Client: The target is a stress-response A/B barrel domain-containing protein from Agaricomycetes.

Target sequence: MSPITRFVAFKYKPTVTEEEKKAAIQGLLDLYALKSEYVSDVQVGKNNNGEGYSKGFDVAFSVKFRSVEDRDKFNPDADHITYGMSVIPIVEDLMVYDFVNGEY

Starting minibinder: MKETEKLARFIEFILEQAEKELEEDKDDGEELLKSIKKILDIIESMMEEKTDEEELKQLSGIYKKAKGVYEKLLKEYKKKQ

Predicted structure:
Amino acid sequence: MSPITRFVAFKYKPTVTEEEKKAAIQGLLDLYALKSEYVSDVQVGKNNNGEGYSKGFDVAFSVKFRSVEDRDKFNPDADHITYGMSVIPIVEDLMVYDFVNGEY
Amino acid sequence: MKETEKLARFIEFILEQAEKELEEDKDDGEELLKSIKKILDIIESMMEEKTDEEELKQLSGIYKKAKGVYEKLLKEYKKKQ
């Protein structure tokens, strides 16, 4: 089965504090560590592109699922739901893309 | 987009995934039940906090959807017992 790459980006609400941003990132890292059975190759970072095409997004993440089956088990996972519910109130916008490397 | 709208989209996606797994008869019903139960509990808590009529209507709508999926999963899980 082909691995799935998930790309995620957050745009924080203007009222979100640095402490809340830090907690959101730590929560993400903790979630993916807890679910390492399904997900690997976790990378996260603050946007540092100066070209002007970032649409105001602040932070991006990438992860890999071994297969569609693992991704589909992760999506309804209770810990994933808890994390997602904690993030929705602090974002102005979010973007999620799933893709297989090399499929155009 | 409003907080409750983003929440509804996230929950609807989860419910679609759960129904797909139910149709495919995958052996993960207990975990799905836990997940949907968590969604129900969170929506109930939010409805207790919200006073805005539009937000409450949207939460009530998605709650009904989630409860329907939960009851289907519970019925299928009991058959396997």

Consultant: Every structure and binding effect here is predicted by computer rather than measured.

Client: In the binder's first helix, E3 touches target P89, F10 sits against target H80, I81, G84, M85 and I88, and E21 grazes target D72, K73 and P76. In its second, I39 meets target I81. Should we expect E3→V + F10→H + E21→Y + I39→Y to improve it?

Consultant: No, expect a steep decline. No reliable bound structure emerges. Polar histidine may suit F10's largely hydrophobic patch poorly, but any of the substitutions could contribute. The start remains our reference, the best design so far.

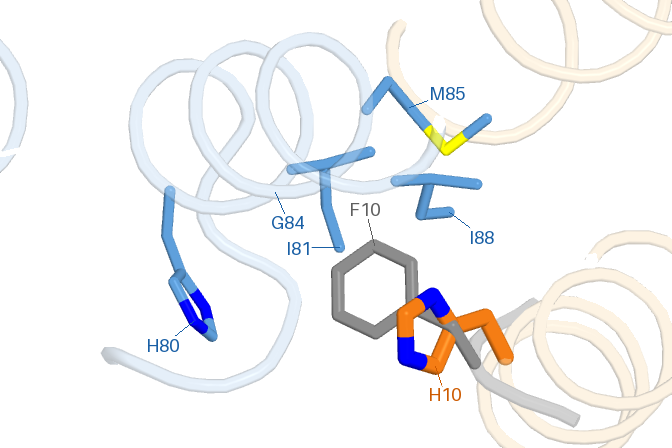
F10→H with target H80, I81, G84, M85 and I88, showing the old side chain gray, the new orange and target residues blue. The close-ups each come from a single predicted structure, whose polar contacts are dashed; the discussion ignores those that don't recur across predictions.

Client: On helix 2, K34 has no steady contact and I42 touches target M85. Characterise the outcome of K34→E + I42→F.

Consultant: Greatly improved predicted binding, and a new reference. E34 stays free, F42 meets target M85, and binder Q17 gains a hydrogen bond to target N75. An aromatic ring plausibly covers methionine better, though this round cannot separate the substitutions.

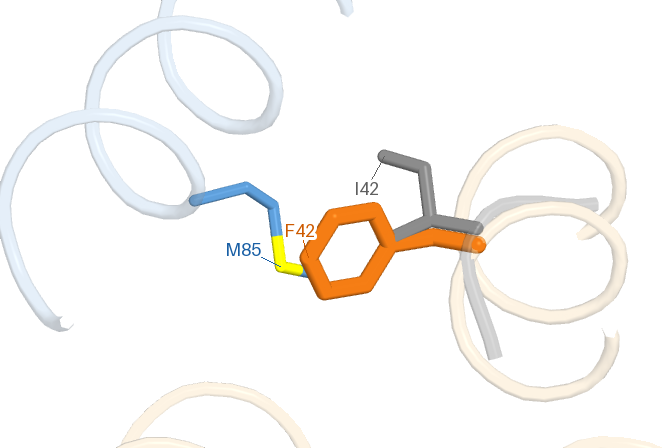
I42→F beside target M85.

Client: K38, on helix 2, rests against target A78. Does K38→T sacrifice binding strength?

Consultant: No, predicted strength is preserved. Threonine only skims target A78, I81 and T82, and binder Q17 loses target N75, suggesting these contacts matter little here. The reference stays.

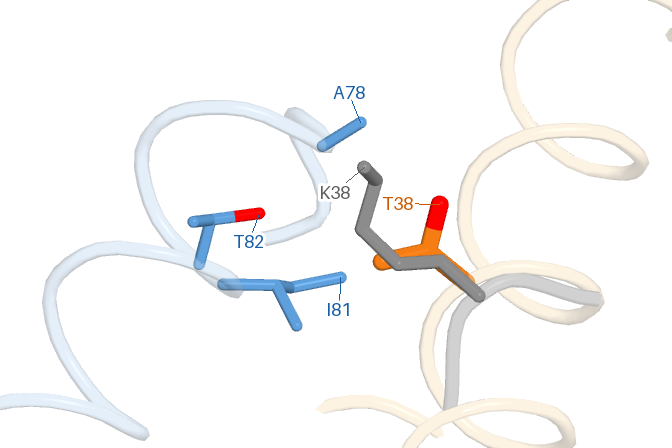
K38→T with target A78, I81 and T82.

Client: K6 touches target I88 and V91, I14 meets target N75, P76 and I81, and loop residue D28 has no steady partner. S35 hydrogen-bonds to the target backbone at P76 and A78. Before I order K6→Y + I14→N + D28→W + S35→V, does it hurt?

Consultant: Yes, predicted binding suffers badly, with no dependable complex, so we keep the reference. Possibly asparagine spoils a hydrophobic contact, or valine's lack of a hydroxyl costs the backbone bonds.

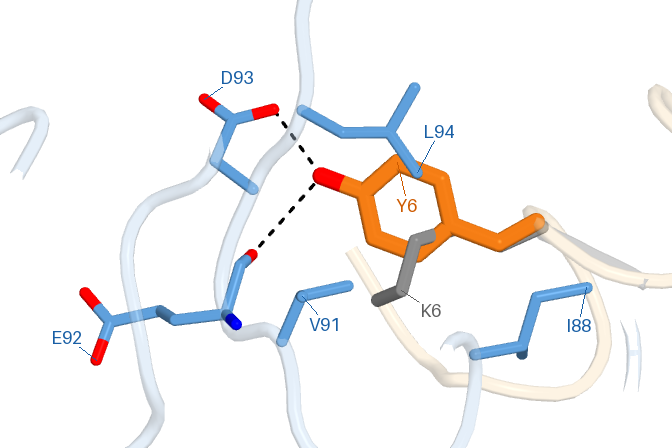
K6→Y with target I88, V91 and L94.

Client: E21 lies near target D72, both negatively charged. Does binding survive E21→Q intact?

Consultant: Yes, it is predicted to stay about level. Neutral glutamine hydrogen-bonds to the backbone of target D72, but apparently neither that bond nor the relieved repulsion counts for much. The reference stands.

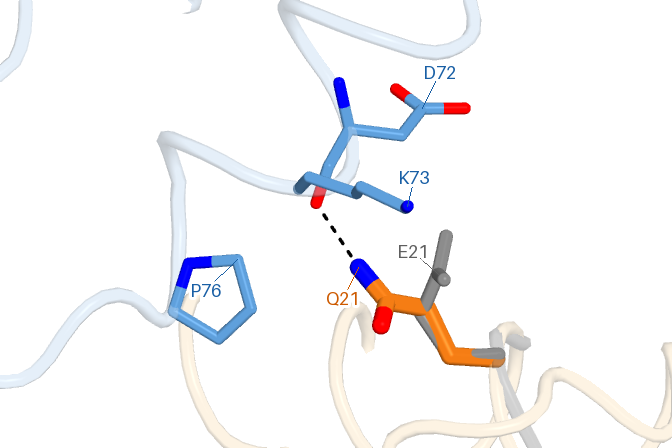
E21→Q with target D72, K73 and P76.

Client: E3 forms a salt bridge with target K13 and touches target P89. Say whether E3→Y hurts or helps.

Consultant: It hurts severely in the prediction and is dropped. Tyrosine lies against target I88 and P89, the bridge disappears, and binder Q17 loses target N75. The lost charge, an awkwardly bulky ring, or both could be responsible.

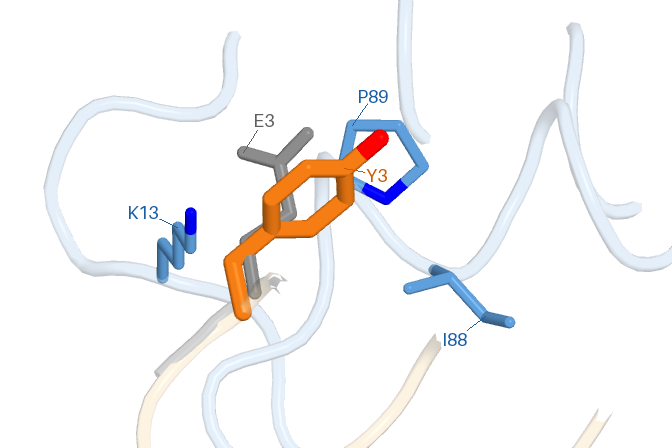
E3→Y with target K13, I88 and P89.

Client: Loop residue K26 just brushes target E69. If we introduce K26→R, should we expect improvement?

Consultant: Yes, improvement is expected, and this becomes the reference. Arginine makes fuller contact with target E69, perhaps because its long, broad, positive side chain reaches that acid more easily.

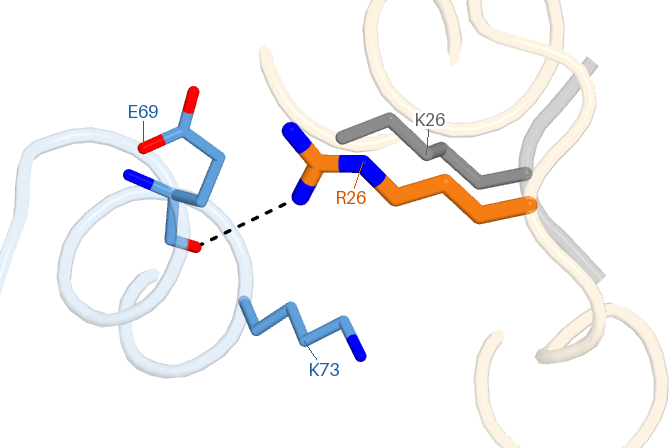
K26→R with target E69 and K73.

Client: E21 now touches target D72, while S35 bonds to the backbone of target P76 and A78. How would you characterise E21→L + S35→E?

Consultant: Heavily impaired predicted binding, without a convincing bound arrangement. The reference holds. I suspect glutamate is too large for serine's place and cannot donate its hydrogen bonds, although L21 may contribute.

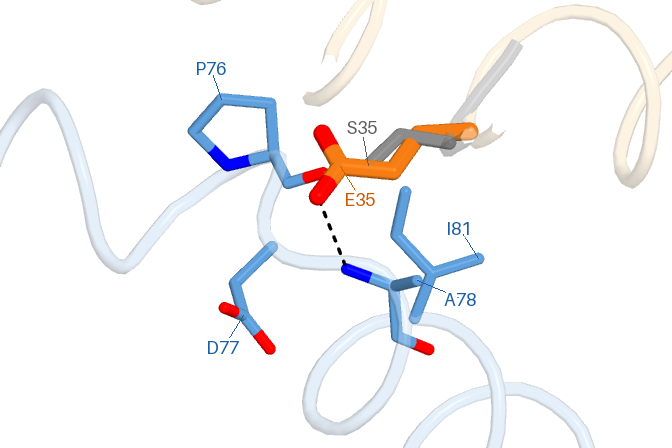
S35→E with target P76, D77, A78 and I81.

Client: On helix 1, L7 touches target I88 and A18 has no lasting contact. Does L7→M + A18→L sacrifice strength?

Consultant: No, predicted strength improves, and both enter the reference. M7 spans target M85, I88 and P89, while L18 reaches target P76 as binder L32 leaves it. Wider hydrophobic coverage by either or both is a likely reason.

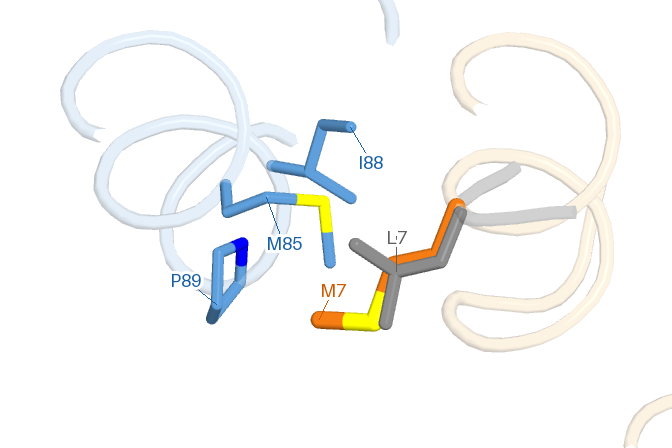
L7→M with target M85, I88 and P89.

Client: K6 lies along target I88 and L94 and hydrogen-bonds to the backbone of target E92. Before K6→M goes on the order sheet, does it hurt?

Consultant: No, it is predicted to be essentially neutral, leaving the reference unchanged. Methionine touches target I88, V91 and L94, so nonpolar contact may offset the missing hydrogen bond.

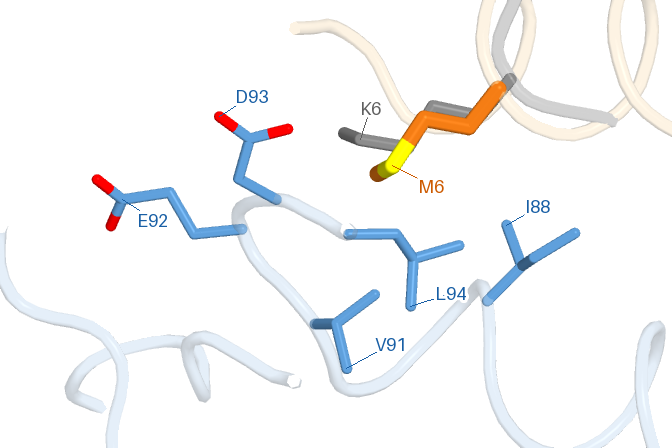
K6→M with target I88, V91, E92 and L94.

Client: K6 therefore keeps its contacts, and nearby A8 has none. R26 bridges to target E69 but also touches positive target K73. K38 meets target A78 and I81 and hydrogen-bonds to target T82. Does binding survive K6→M + A8→V + R26→G + K38→T?

Consultant: Yes, and it is predicted to improve, giving a new reference. M6 touches target L94, T38 touches target I81, and V8 and G26 have no steady partners. Glycine removes a repulsion but also a salt bridge. The contacts, mostly losses, do not explain the gain.

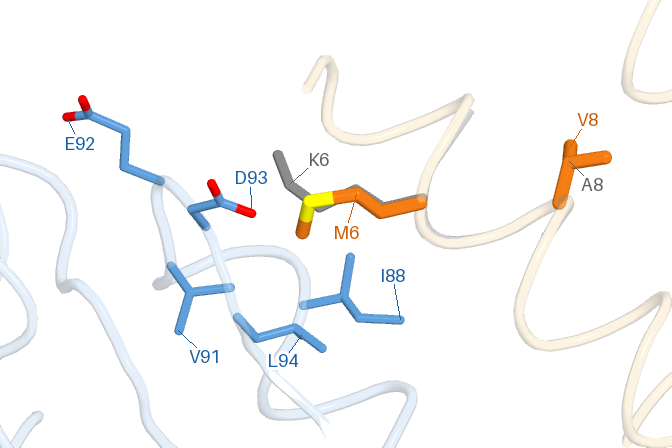
K6→M + A8→V with target I88, V91 and L94.

Client: E21 still sits against target D72, and I39 against target I81. K2, near the chain's start, and Q58, on helix 3, lack stable contacts. Does K2→S + E21→Q + I39→V + Q58→M hurt or help?

Consultant: It helps predicted binding and becomes the reference. Q21 bonds to target D72's backbone and touches target K73, V39 retains target I81, and S2 and M58 stay free. Binder K20 regains target D72, and binder S35 its bond to target A78. The helices may seat better, but E21→Q alone was neutral earlier, so the credit is unresolved.

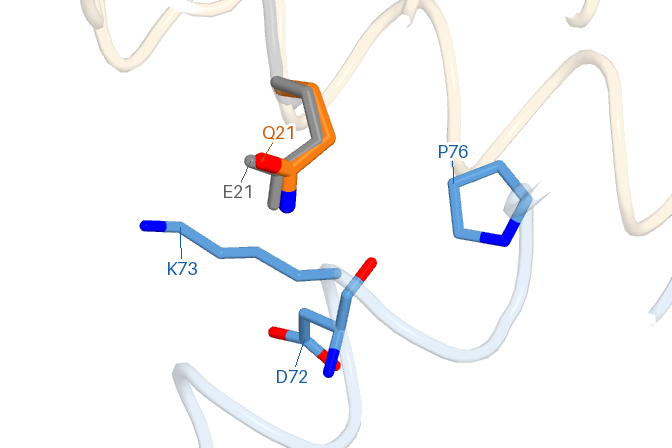
E21→Q with target D72, K73 and P76.

Client: M7 and F10 cover the patch around target M85 and I88. Q17 hydrogen-bonds to target N75 and touches target P76, and E34 now meets target A78. Should we expect improvement from M7→L + F10→M + Q17→T + E34→L?

Consultant: No, expect a large decline, so the reference stays. L7 keeps only target M85, M10 loses target H80, I81 and G84, and T17 loses target N75, while L34 retains target A78. Thinner coverage along helix 1 is the probable cause.

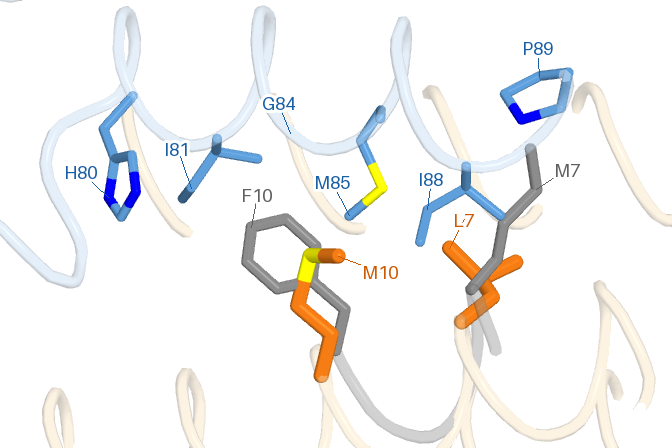
F10→M + M7→L with target H80, I81, G84, M85, I88 and P89.

Client: With M7 and F10 on that same patch, F13 touches target N75 and L18 touches target P76. Characterise M7→F + F10→M + F13→L + L18→E.

Consultant: Sharply impaired binding is predicted, and nothing carries forward. F7 loses target P89, M10 loses target H80 and I81, L13 disengages, and E18 puts a charge against target P76. Both F10→M rounds fare badly, hinting that the ring matters, though neither isolates it.

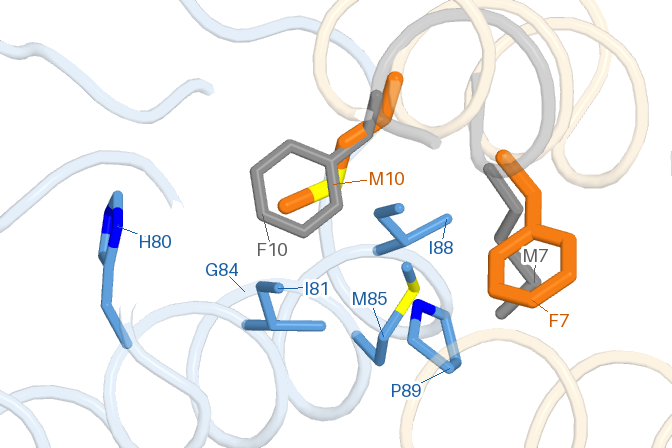
F10→M + M7→F with target H80, I81, G84, M85, I88 and P89.

Client: On helix 1, I11 touches target M85, and K20 forms a salt bridge with target D72 near positive target R71. Before I order I11→S + K20→L, does it hurt?

Consultant: No, the computed effect is essentially neutral, and the reference remains. S11 scarcely reaches target M85, while L20 still touches target D72. Shedding attraction and repulsion together may balance out. Binder E3 also loses its bridge to target K13, so that bridge alone may not explain the E3→Y result.

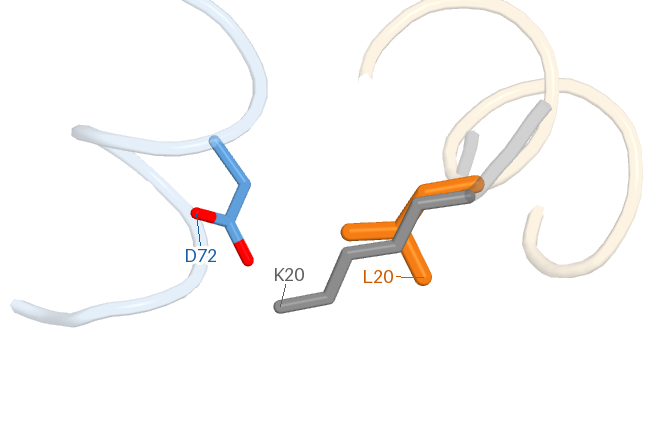
K20→L beside target D72.

Client: I14 contacts target P76 and I81, and E34 contacts target A78. Does binding survive I14→V + E34→L intact?

Consultant: Yes, intact as modelled, with no change of reference. Both keep their partners, suggesting that a smaller hydrophobe suffices at binder position 14 and that charge is dispensable at 34.

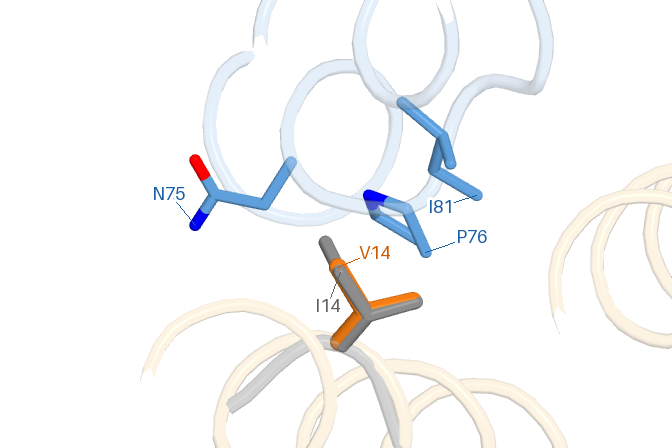
I14→V with target N75, P76 and I81.

Client: M47, on helix 2, has no persistent target contact. Say whether M47→L hurts or helps.

Consultant: Neither, by prediction. Leucine also stays off the target, which probably explains why this conservative substitution changes little. We retain the reference.

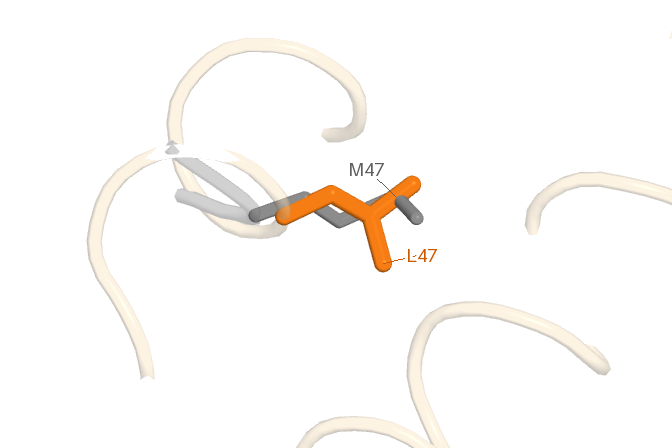
M47→L, with no target residue near enough to draw.

Client: Q17 engages target N75 and P76, L18 meets target P76, V39 meets target I81, and F42 covers target I81, T82 and M85. Does Q17→M + L18→A + V39→I + F42→I sacrifice strength?

Consultant: Yes, a great deal of predicted strength is lost, and the reference stays. M17 lacks the hydrogen bond, A18 loses contact, and I42 keeps only target M85, though I39 retains target I81. Weaker contact from both helices probably adds up.

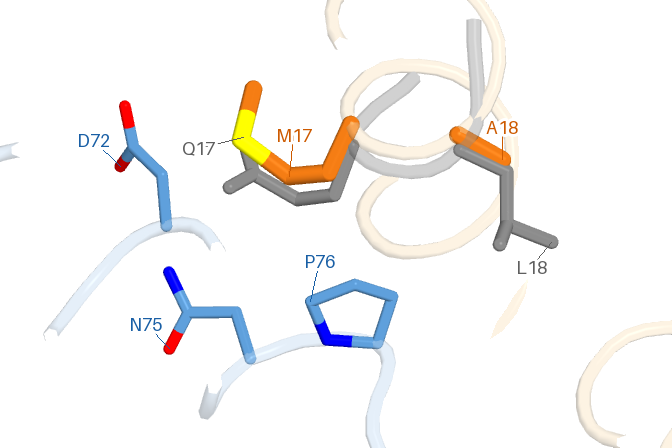
Q17→M + L18→A with target D72, N75 and P76.

Client: Which design comes out best overall?

Consultant: The reference from round twelve, predicted to bind far better than the start. It carries K2→S + K6→M + L7→M + A8→V + A18→L + E21→Q + K26→G + K34→E + K38→T + I39→V + I42→F + Q58→M.

Final sequence: MSETEMMVRFIEFILEQLEKQLEEDGDDGEELLESIKTVLDFIESMMEEKTDEEELKMLSGIYKKAKGVYEKLLKEYKKKQ

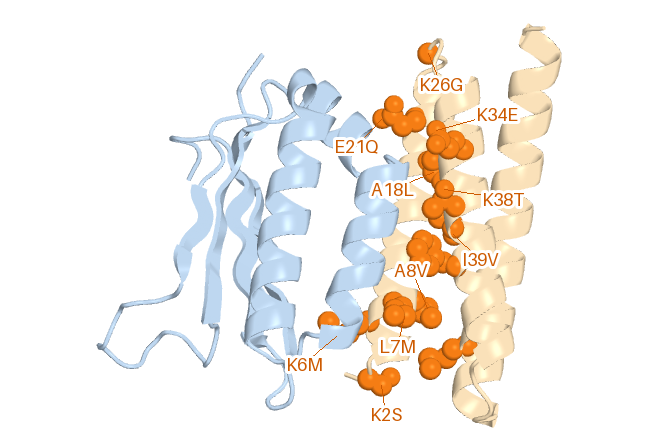
The final complex, with the target pale blue, the binder pale orange and side chains differing from the start as orange spheres.

Client: What does this target want from a binder?

Consultant: The predictions favor two helices laying hydrophobic side chains over target P76, I81, M85, I88 and P89. On the binder, that means phenylalanine at 10 and 42, methionine at 7, leucine at 18, and isoleucine or valine at 14 and 39. They also favor polar partners alongside: small S35 for the target backbone at P76 and A78, Q17 for target N75, and E3 near target K13. Most of these preferences are inferred from grouped substitutions.

Binder positions 6, 11, 20, 34, 38 and 47 look more forgiving, and 21 accepts glutamate or glutamine. The clearest thing to avoid is tyrosine at 3. Less directly, the predictions discourage replacing F10 or S35, putting polar or charged residues at 14 or 18, and giving up the contacts at 17, 18 and 42 together.